# Antibody variants against a Nocardia cold-shock protein

The target is a cold-shock protein from Nocardia: MPGWQRGQVAWFNAEKGFGYLTSATGDAVFVDYRTIDMPGYKTLSPGQAVVFTLTHTSGGPEATQVLPFPRTGDEL

The starting Fv, with its heavy chain (HC) and light chain (LC) each numbered sequentially: VH: QVQLVQSGAEVKKPGASVKVSCKAFGYTFKYYAIHWVRQAPGQGLEWVGWIVGLDGGTRYAQKFQGRVTMTRDTSISTAYMELSRLRSDDTAVYYCARLNYDDYGNFSAYWGQGTMVTVSS VL: DIQMTQSPSSVSASVGDRVTIACQASQETDDYLNWYQQRPGKAPQLLIYKASSLQSGVPSRFSGSGSGTDFTLTINSLQPEDFATYYCQQLGDTGVTFGGGTKLEIK

Modelled complex:
């Protein structure tokens, strides 16, 4: 999947609907709840494995799409 | 242009601590991790850990857990690595590096010039 | 804890030869595997990222292949500037791991 990379949730504020991911190289990537591709209420937990795409903005790297991902990836 | 500039060489005795600095230029420091990698004379590369610029979050290689402390000062775009209880086998060149993927999944690697740390009695 | 086993530890070759260098991971890597070249006294330079993608500015005689746990760097038609040490680097959930290195020497 071009542009997709692995990361983990650093923190996420479910009330305000935003947080940060830590990329596989340690970069901080802003995540807005609207980019989280999951059913129901959009939320993430610290340490949760994800795959994501990003774009670089004047405010830094921002996720453009975030998918929860199995931590081991052994079913892929 | 991205550049990482490190502090100068250090000579230390066993049991002491050393703190190496890495000043970043040419990008917004707080959004990227700084990695630390060392290389003993004639030996291979060894990852020490990373620090995230934004929140100061760290990840250390298990070998260094308990002896390394990484910090940063975002106001001067500088990362630090402190290694305590030094022993002769900590003698190495210590590099800082920025490693990241871009919007298209391409990889970028930027390395500092290295800092020689010599531990001798 | 992913361990990277890199082989051989050294190789002697002549200009014009084809050389292969291998890295084996102790666990699946999802192909987050890079290759670096390091000349004496210099910082490492990226050659290959994500197993097979050639870094901009790197000659096409360098190629990466493999997936999962087994990866190969190939250098076709060696040039004098290729005599250096090569490292694989894995990016994983537990951090970063380098292979032990392969010193490529002139025969």
């Amino acid at each position: 999947m071009p542009g997709w990379q692995r990361g983990q949730v650093a923190w996420f504020n479910a009330e305000k609907g935003f947080g940060y991911l830590t990329s596989a190289t340690g970069d901080a990537v802003f995540v807005d709840y609207r980019t989280i591709d999951m059913p129901g209420y959009k939320t993430l937990s610290p340490g949760q494995a994800v795959v994501f795409t990003l774009t670089h903005t004047s405010g830094g790297p921002e996720a453009t799409q975030v998918l929860p991902f199995p931590r081991t990836g052994d079913e892929l | 242009q991205v550049q990482l500039v490190q502090s100068g060489a250090e000579v230390k005795k066993p049991g002491a601590s050393v703190k190496v600095s890495c000043k970043a230029f040419g990008y917004t420091f707080k959004y990227y991790a700084i990695h630390w990698v060392r290389q003993a004379p004639g030996q291979g590369l060894e990852w020490v850990g990373w620090i995230v610029g934004l929140d100061g979050g760290t990840r250390y290689a298990q070998k260094f857990q308990g002896r390394v402390t990484m910090t940063r000062d975002t106001s001067i775009s500088t990362a630090y690595m402190e290694l305590s209880r030094l022993r002769s086998d900590d003698t190495a060149v210590y590099y800082c590096a920025r490693l990241n993927y871009d919007d298209y999944g391409n990889f970028s690697a930027y390395w500092g010039q290295g800092t020689m740390v010599t531990v001798s009695s | 804890d992913i361990q990277m086993t890199q082989s051989p530890s050294s190789v002697s070759a002549s200009v014009g030869d084809r050389v292969t260098i291998a890295c084996q991971a102790s666990q699946e890597t999802d192909d987050y595997l890079n290759w670096y070249q390091q000349r004496p006294g210099k910082a490492p330079q990226l050659l290959i990222y994500k197993a097979s993608s050639l870094q901009s500015g790197v000659p096409s005689r360098f190629s990466g292949s493999g997936s999962g746990t087994d990866f190969t760097l190939t250098i076709n038609s060696l040039q004098p500037e290729d005599f250096a040490t090569y490292y694989c680097q894995q990016l994983g959930d537990t951090g970063v791991t380098f292979g032990g290195g392969t010193k490529l020497e002139i025969k």

All structures and binding effects here come from computation and would need to be confirmed by experiment.

## LC T29I

Q: Is LC T29I an upgrade over the starting design for binding?

A: Yes, it is a predicted upgrade. LC position 29, in CDR-L1, makes no lasting contact with the target as either threonine or isoleucine. Elsewhere, HC Tyr32 loses its packing against target Pro61, so the contacts do not explain the gain. This variant becomes the parent for further mutations.

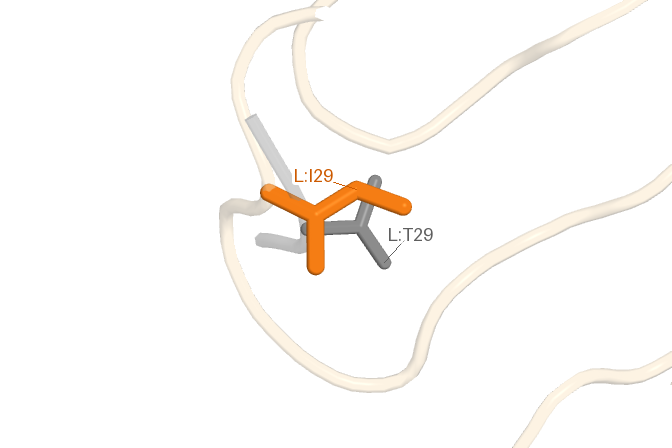
LC T29I, with the old side chain gray and the new one orange; target residues, blue in close-ups, are too distant to appear here. In every panel, a dashed line is a polar contact in that particular model; the text goes by what most predictions agree on, which may be fewer bonds.

## HC Y101I

Q: HC Y101I: keep or toss, binding-wise?

A: Keep; predicted binding improves. In the parent, HC Tyr101 of CDR-H3 rests against target Gln5. Isoleucine holds that contact, reaches target Thr25 and hydrogen-bonds through its backbone to target His56, while packing shifts elsewhere. Since that bond uses the main chain, the benefit may come from how the loop sits more than from isoleucine itself. The mutation is carried forward.

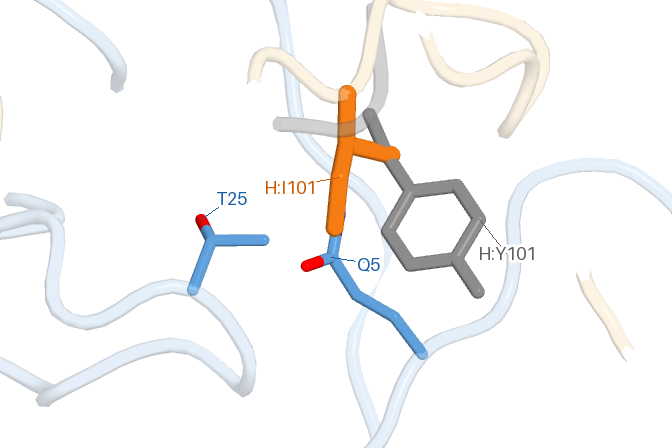
HC Y101I with target Gln5 and Thr25.

## HC V52L + HC G57N + HC D103R

Q: Would HC V52L + HC G57N + HC D103R be considered an affinity-maturing change?

A: Yes, it is predicted to mature affinity. In CDR-H2, HC Val52 only grazes target Gly26 and Ala28, whereas the longer leucine settles against target Asp27 and Ala28. HC position 57 stays off the interface. In CDR-H3, HC Asp103 hydrogen-bonds to target Thr55 and the His56 backbone; arginine gives up those bonds and merely skims the surface.

Elsewhere, HC Asn100 gains a hydrogen bond to target His56, and the LC Gly92 backbone gains one to target Arg6. Better filling by HC Leu52 is a plausible contributor, but no variant isolates it. All three mutations enter the parent.

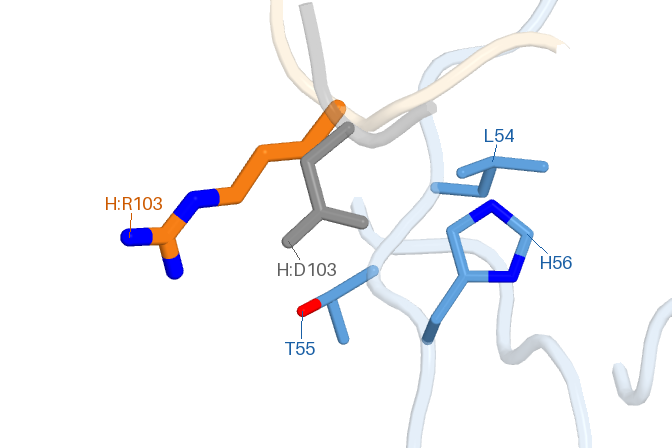
HC D103R with target Leu54, Thr55 and His56.

## HC H35Y

Q: If HC H35Y goes into the binder, is the complex more or less stable?

A: Much less stable, by prediction. HC His35 in CDR-H1 lies against target Thr25 and hydrogen-bonds to its backbone, and tyrosine does the same. However, the bonds from HC Asn100 to target His56 and from LC Gly92 to target Arg6 disappear as other LC contacts form. The larger ring may fit only by displacing its neighbours, though the contacts alone do not explain so large a loss. The parent keeps histidine.

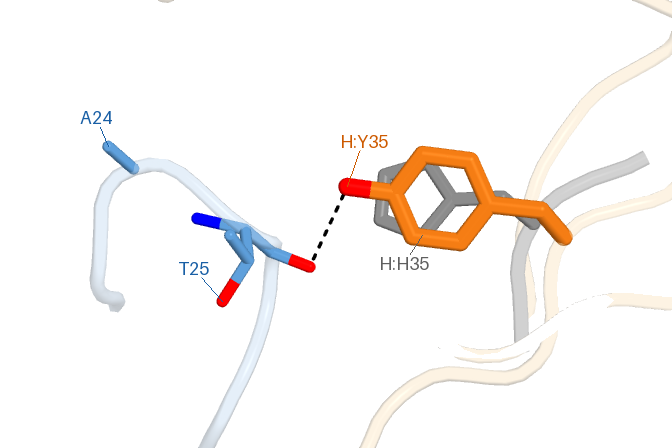
HC H35Y with target Ala24 and Thr25.

## HC Y104W

Q: What does HC Y104W do to the binder's affinity for the target?

A: Nothing meaningful; predicted affinity holds steady. Either ring at this CDR-H3 position only brushes target Pro2 and Gly3. Extra aromatic surface probably offers little when there is nothing to bury it against. The parent is unchanged.

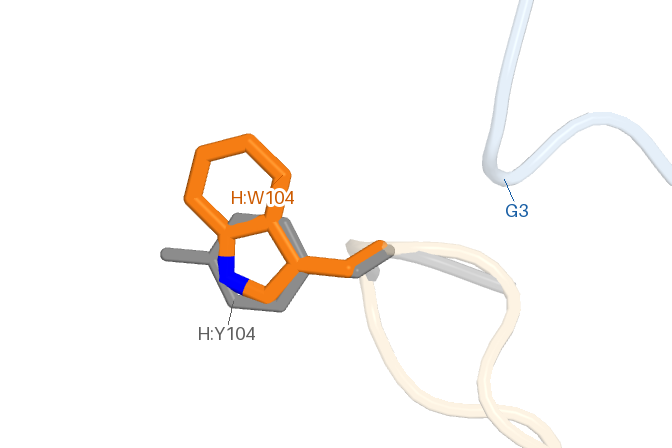
HC Y104W with target Gly3.

## HC Y31W + HC I101L + LC Y32D

Q: Is HC Y31W + HC I101L + LC Y32D an upgrade over the parent for binding?

A: No, it is a large predicted downgrade. In CDR-H1, HC Trp31 retains the tyrosine's contacts, adding packing with target Tyr20 and a hydrogen bond to the target Gly59 backbone. HC Leu101 stays against target Gln5 and bonds to it through its backbone, but loses target Thr25 and His56. In CDR-L1, LC Asp32 gives up the ring that lies against target Gln5 and Arg6.

HC Leu99 also loses touch with target Thr25. A looser CDR-H3 grip may outweigh the added contacts, although the blame cannot be assigned to one mutation. The set is dropped.

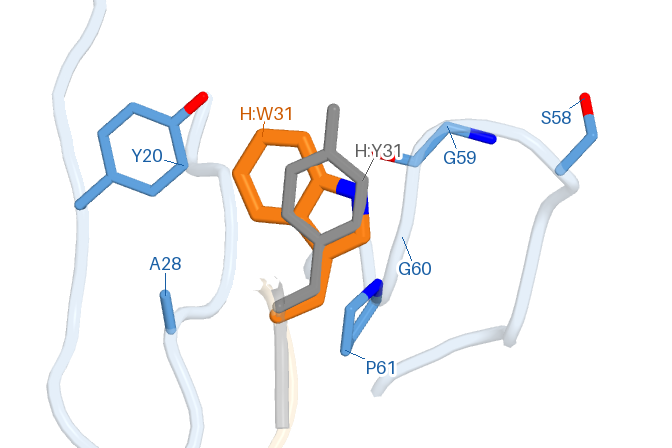
HC Y31W with target Tyr20, Ala28 and Ser58 through Pro61.

## HC Y31F

Q: HC Y31F: keep or toss, binding-wise?

A: Either; modelled binding is essentially unaffected. Phenylalanine covers target Gly59, Gly60 and Pro61 as tyrosine does, and the backbone pairing with target Ala28 survives. Glycines leave their main chain exposed for a flat ring to lie on, which suggests why the hydroxyl is dispensable. The parent retains HC Tyr31.

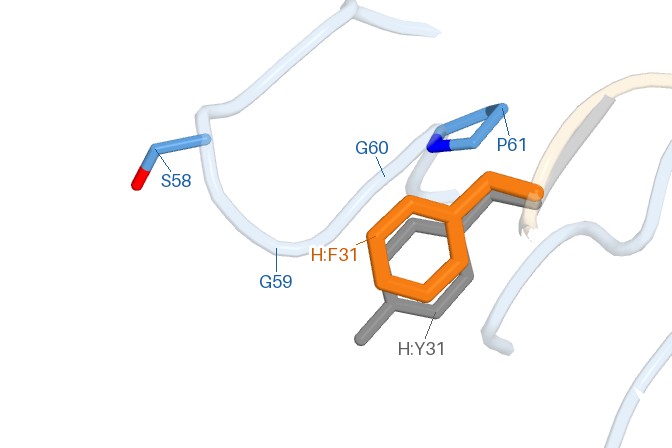
HC Y31F with target Ser58, Gly59, Gly60 and Pro61.

## LC G92Q

Q: Would LC G92Q count as an affinity-maturing change?

A: No, computed affinity stays flat. LC Gly92 in CDR-L3 bonds through its backbone to target Arg6, which glutamine only grazes. The bond from HC Asn100 to target His56 also goes, but HC Thr28 gains one to the target Ser58 backbone and LC Leu91 meets target Ala24. Gains and losses may roughly cancel. Glycine stays.

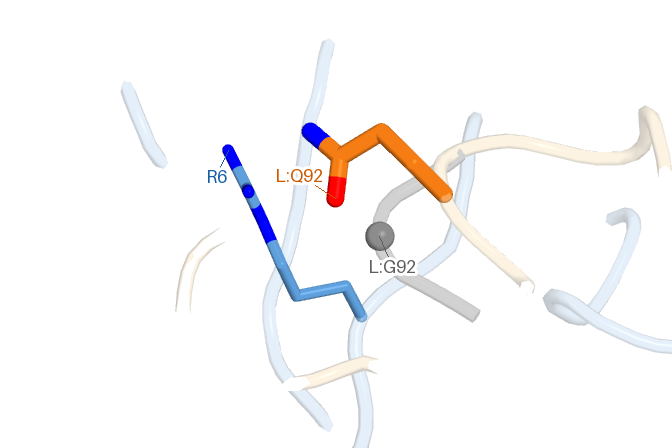
LC G92Q with target Arg6.

## HC N57T + HC L99Y + HC I101Y + LC Y32D

Q: With HC N57T + HC L99Y + HC I101Y + LC Y32D in the binder, is the complex more or less stable?

A: It is predicted to be more stable. In CDR-H3, HC Tyr99 takes over the leucine's contact with target Thr25. HC Tyr101 now matches isoleucine, touching target Gln5 and Thr25 and bonding through its backbone to target His56. HC Thr57 remains away from the target, and LC Asp32 abandons the tyrosine's packing with target Gln5 and Arg6.

Meanwhile, LC Leu91 closes against target Ala24 and Thr25. A better fit around that loop could explain the gain, despite hydrogen bonds lost elsewhere. LC Y32D appears in both a losing and a winning set, so its own effect remains unknown. All four mutations are carried forward.

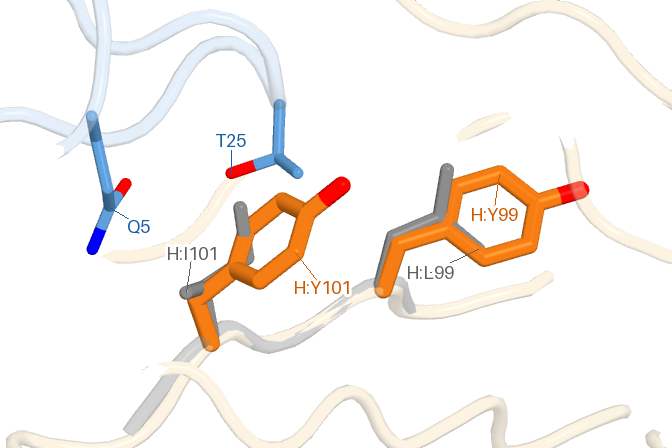
HC L99Y + HC I101Y with target Gln5 and Thr25.

## HC Y32K

Q: What does HC Y32K do to the binder's affinity?

A: It lowers predicted affinity sharply. HC Tyr32 in CDR-H1 nestles among target Asp27, His56 and Pro61 and hydrogen-bonds to the histidine. Lysine forms a salt bridge with target Asp27 but loses the other partners. A charge pair on a flexible side chain is apparently a poor exchange for a ring that spans separate stretches of the target. Tyrosine stays.

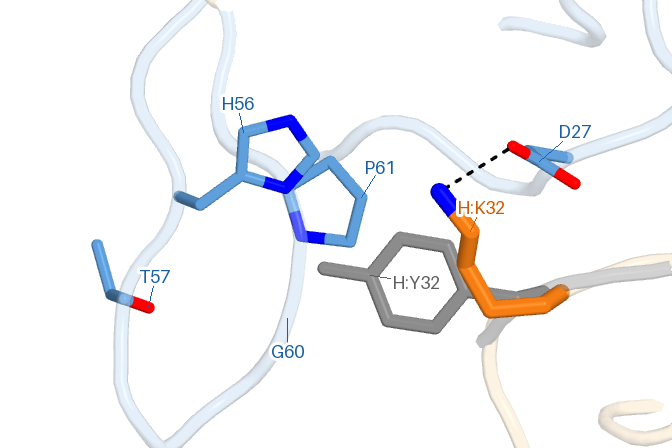
HC Y32K with target Asp27, His56, Thr57, Gly60 and Pro61.

## HC Y99P

Q: Is HC Y99P an upgrade over the parent for binding?

A: No, it is expected to be a downgrade. Proline still touches target Thr25, and HC His35 regains packing there, so no lost partner explains the result. Proline is smaller than leucine or tyrosine and restricts the backbone, which may be unfavorable at the base of CDR-H3. The parent keeps HC Tyr99.

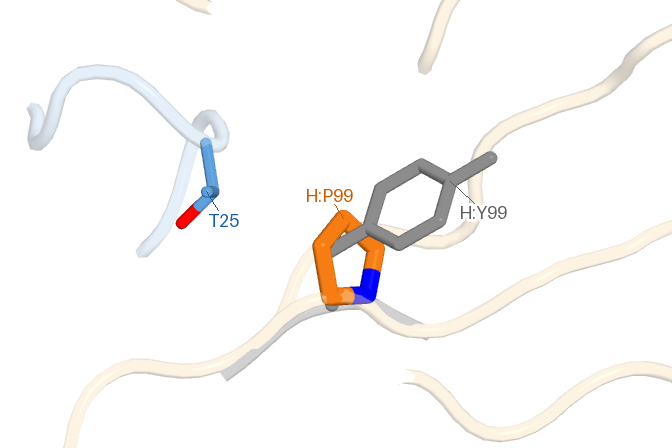
HC Y99P with target Thr25.

## HC T28A

Q: HC T28A: keep or toss, binding-wise?

A: Either; predicted binding is about the same. HC Thr28 in CDR-H1 hydrogen-bonds to the target Ser58 backbone. Alanine lacks the hydroxyl and makes only glancing contact with target Ser58 and Gly60. The bond seems to be worth little, perhaps because water can replace it. Threonine remains in the parent.

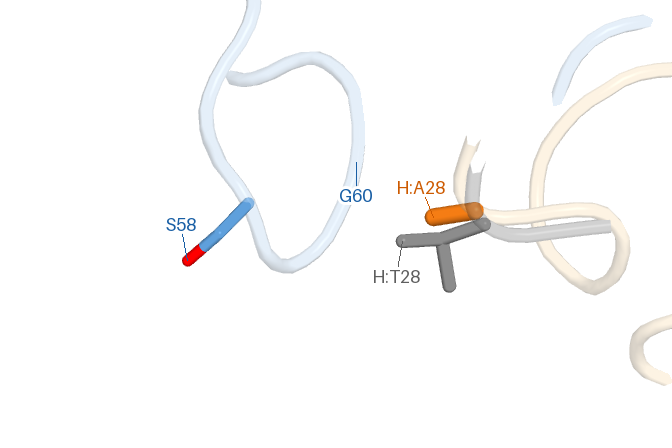
HC T28A with target Ser58 and Gly60.

## HC A33N

Q: Would HC A33N be considered an affinity-maturing change?

A: No, it severely erodes predicted affinity. HC Ala33 in CDR-H1 sits against target Gly26 and bonds through its backbone to target Asp27. Asparagine preserves these contacts and adds hydrogen bonds to the backbone of target Thr25 and Gly26. Yet HC Tyr31 loses its main-chain pairing with target Ala28. The larger side chain may lever CDR-H1 out of position, at a cost the new bonds cannot repay. Alanine stays.

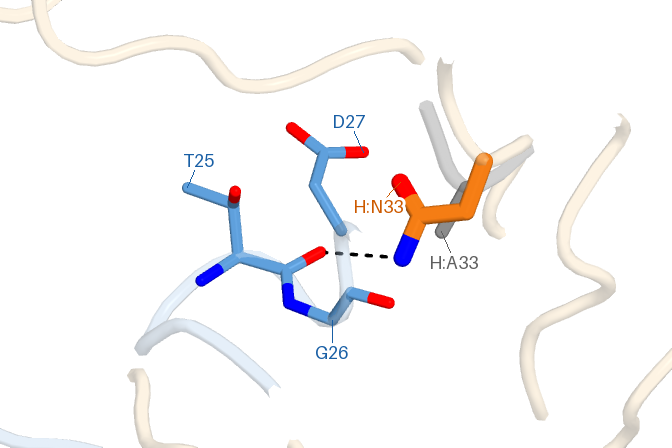
HC A33N with target Thr25, Gly26 and Asp27.

## HC Y32F + HC Y101A + HC R103S + LC L91F

Q: If HC Y32F + HC Y101A + HC R103S + LC L91F goes into the binder, is the complex more or less stable?

A: Less stable, as modelled. HC Phe32 keeps the ring's packing but cannot make the hydroxyl's bond to target His56. HC Ala101 keeps its backbone bond to that histidine but no longer reaches target Gln5 or Thr25. HC Ser103 gains closer contact with target Thr55, and LC Phe91 in CDR-L3 covers target Ala24 and Thr25 as leucine does. The losses at HC positions 32 and 101 are plausible causes, though neither mutation is tested alone. The parent stands.

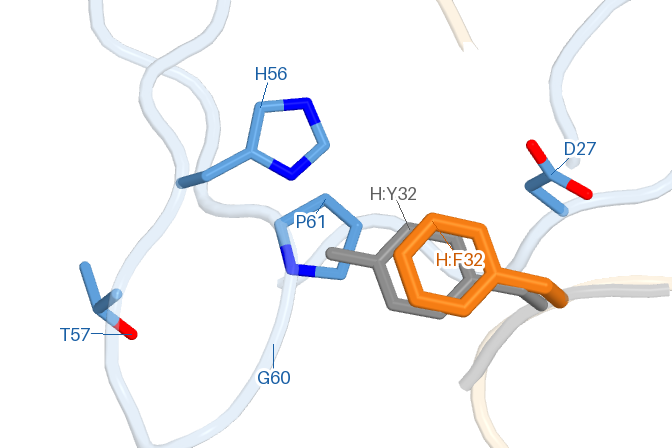
HC Y32F with target Asp27, His56, Thr57, Gly60 and Pro61.

## HC R103W

Q: What does HC R103W do to affinity for the target?

A: It greatly lowers computed affinity. HC Arg103 has only light contact with target Gly3, Leu54, Thr55 and His56, whereas tryptophan presses against target Leu54. That apparent gain does not explain the result. One possibility is that this site accommodates polar side chains more easily than a bulky, rigid ring. Arginine is retained.

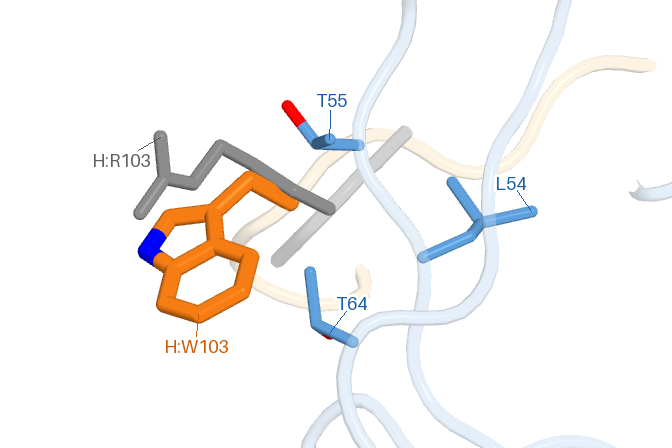
HC R103W with target Leu54, Thr55 and Thr64.

## HC L54F + HC Y99W + HC N100F + LC G92Q

Q: Is HC L54F + HC Y99W + HC N100F + LC G92Q an upgrade over the parent?

A: No, it is a steep downgrade in predicted binding. In CDR-H2, HC Phe54 adds target Ala28 to the leucine's contact with target Tyr20. HC Phe100 and LC Gln92 go from faint contacts to packing against target His56 and Arg6, respectively. However, HC Trp99 largely loses hold of target Thr25, and LC Leu91 leaves target Ala24.

So much added bulk may disturb the fit around that loop. LC G92Q is neutral alone in an earlier parent, which points tentatively to the HC mutations. None of the four is kept.

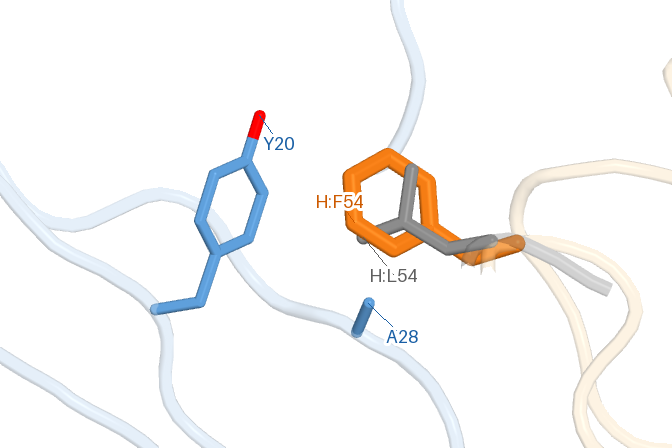
HC L54F with target Tyr20 and Ala28.

## HC T28I + HC Y101F + HC Y104N + LC G92E

Q: HC T28I + HC Y101F + HC Y104N + LC G92E: keep or toss, binding-wise?

A: Toss; predicted binding worsens. HC Ile28 trades the hydrogen bond to target Ser58 for packing, and HC Asn104 remains as peripheral as the tyrosine. HC Phe101 holds target Gln5 and His56 but loses Thr25. LC Glu92 gains a salt bridge with target Arg6, while neighbouring LC Leu91 lets go of target Ala24 and Thr25. Lost packing on that loop may outweigh the charge pair, though the individual effects cannot be separated. The parent is unchanged.

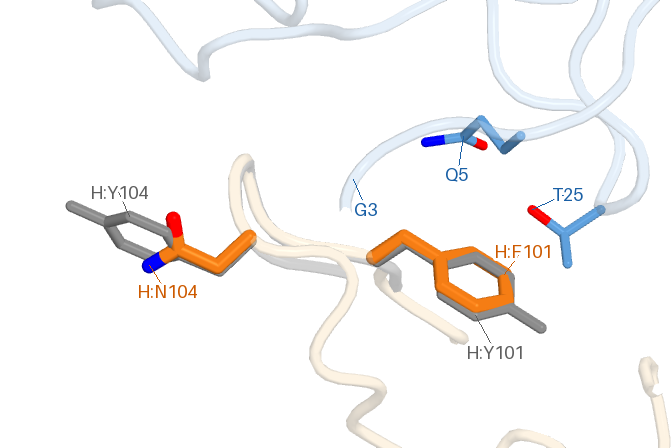
HC Y101F + HC Y104N with target Gly3, Gln5 and Thr25.

## HC V52L + HC G57T + HC L99Y + HC D103R + LC T29I + LC Y32D

The best variant overall differs from the start by these six mutations, with HC position 101 back at tyrosine. Its predicted binding is far better than that of the starting design, and its interface is modelled with confidence.

Its sequence: VH: QVQLVQSGAEVKKPGASVKVSCKAFGYTFKYYAIHWVRQAPGQGLEWVGWILGLDGTTRYAQKFQGRVTMTRDTSISTAYMELSRLRSDDTAVYYCARYNYDRYGNFSAYWGQGTMVTVSS VL: DIQMTQSPSSVSASVGDRVTIACQASQEIDDDLNWYQQRPGKAPQLLIYKASSLQSGVPSRFSGSGSGTDFTLTINSLQPEDFATYYCQQLGDTGVTFGGGTKLEIK

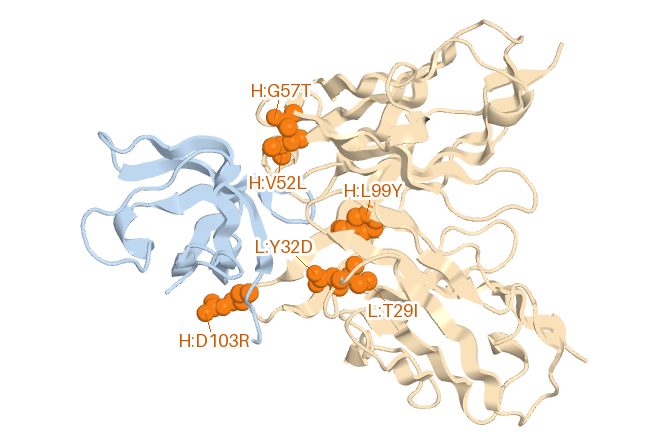
The whole final complex, with the target pale blue, the binder pale orange and the side chains that differ from the start as orange spheres.

## What this target wants from a binder

The predictions favor a close fit around target Ala24 through Ala28, supported by contacts with target His56 and Gly59 through Pro61. In CDR-H1, that means an aromatic ring at HC position 31, where tyrosine and phenylalanine serve equally, and tyrosine at HC position 32 to span target Asp27, His56 and Pro61. It also means a small HC Ala33 against target Gly26, and HC His35 bonded to the target Thr25 backbone.

In the favored arrangement, HC Tyr99, HC Tyr101 and LC Leu91 surround target Thr25 with aromatic or aliphatic surface. Isoleucine can also serve at HC position 101, whose backbone bonds to target His56. HC Trp50, Leu52 and Leu54 supply hydrophobic cover for the adjoining target strands, and LC Asp30 pairs with target Arg6. HC positions 28 and 104 appear more tolerant.

The predictions disfavor added bulk at HC positions 33 and 35, lysine at HC 32, proline at HC 99 and tryptophan at HC 103. They also argue against gaining a salt bridge or hydrogen bond at the expense of packing around target Thr25 or the backbone pairing with target Ala28.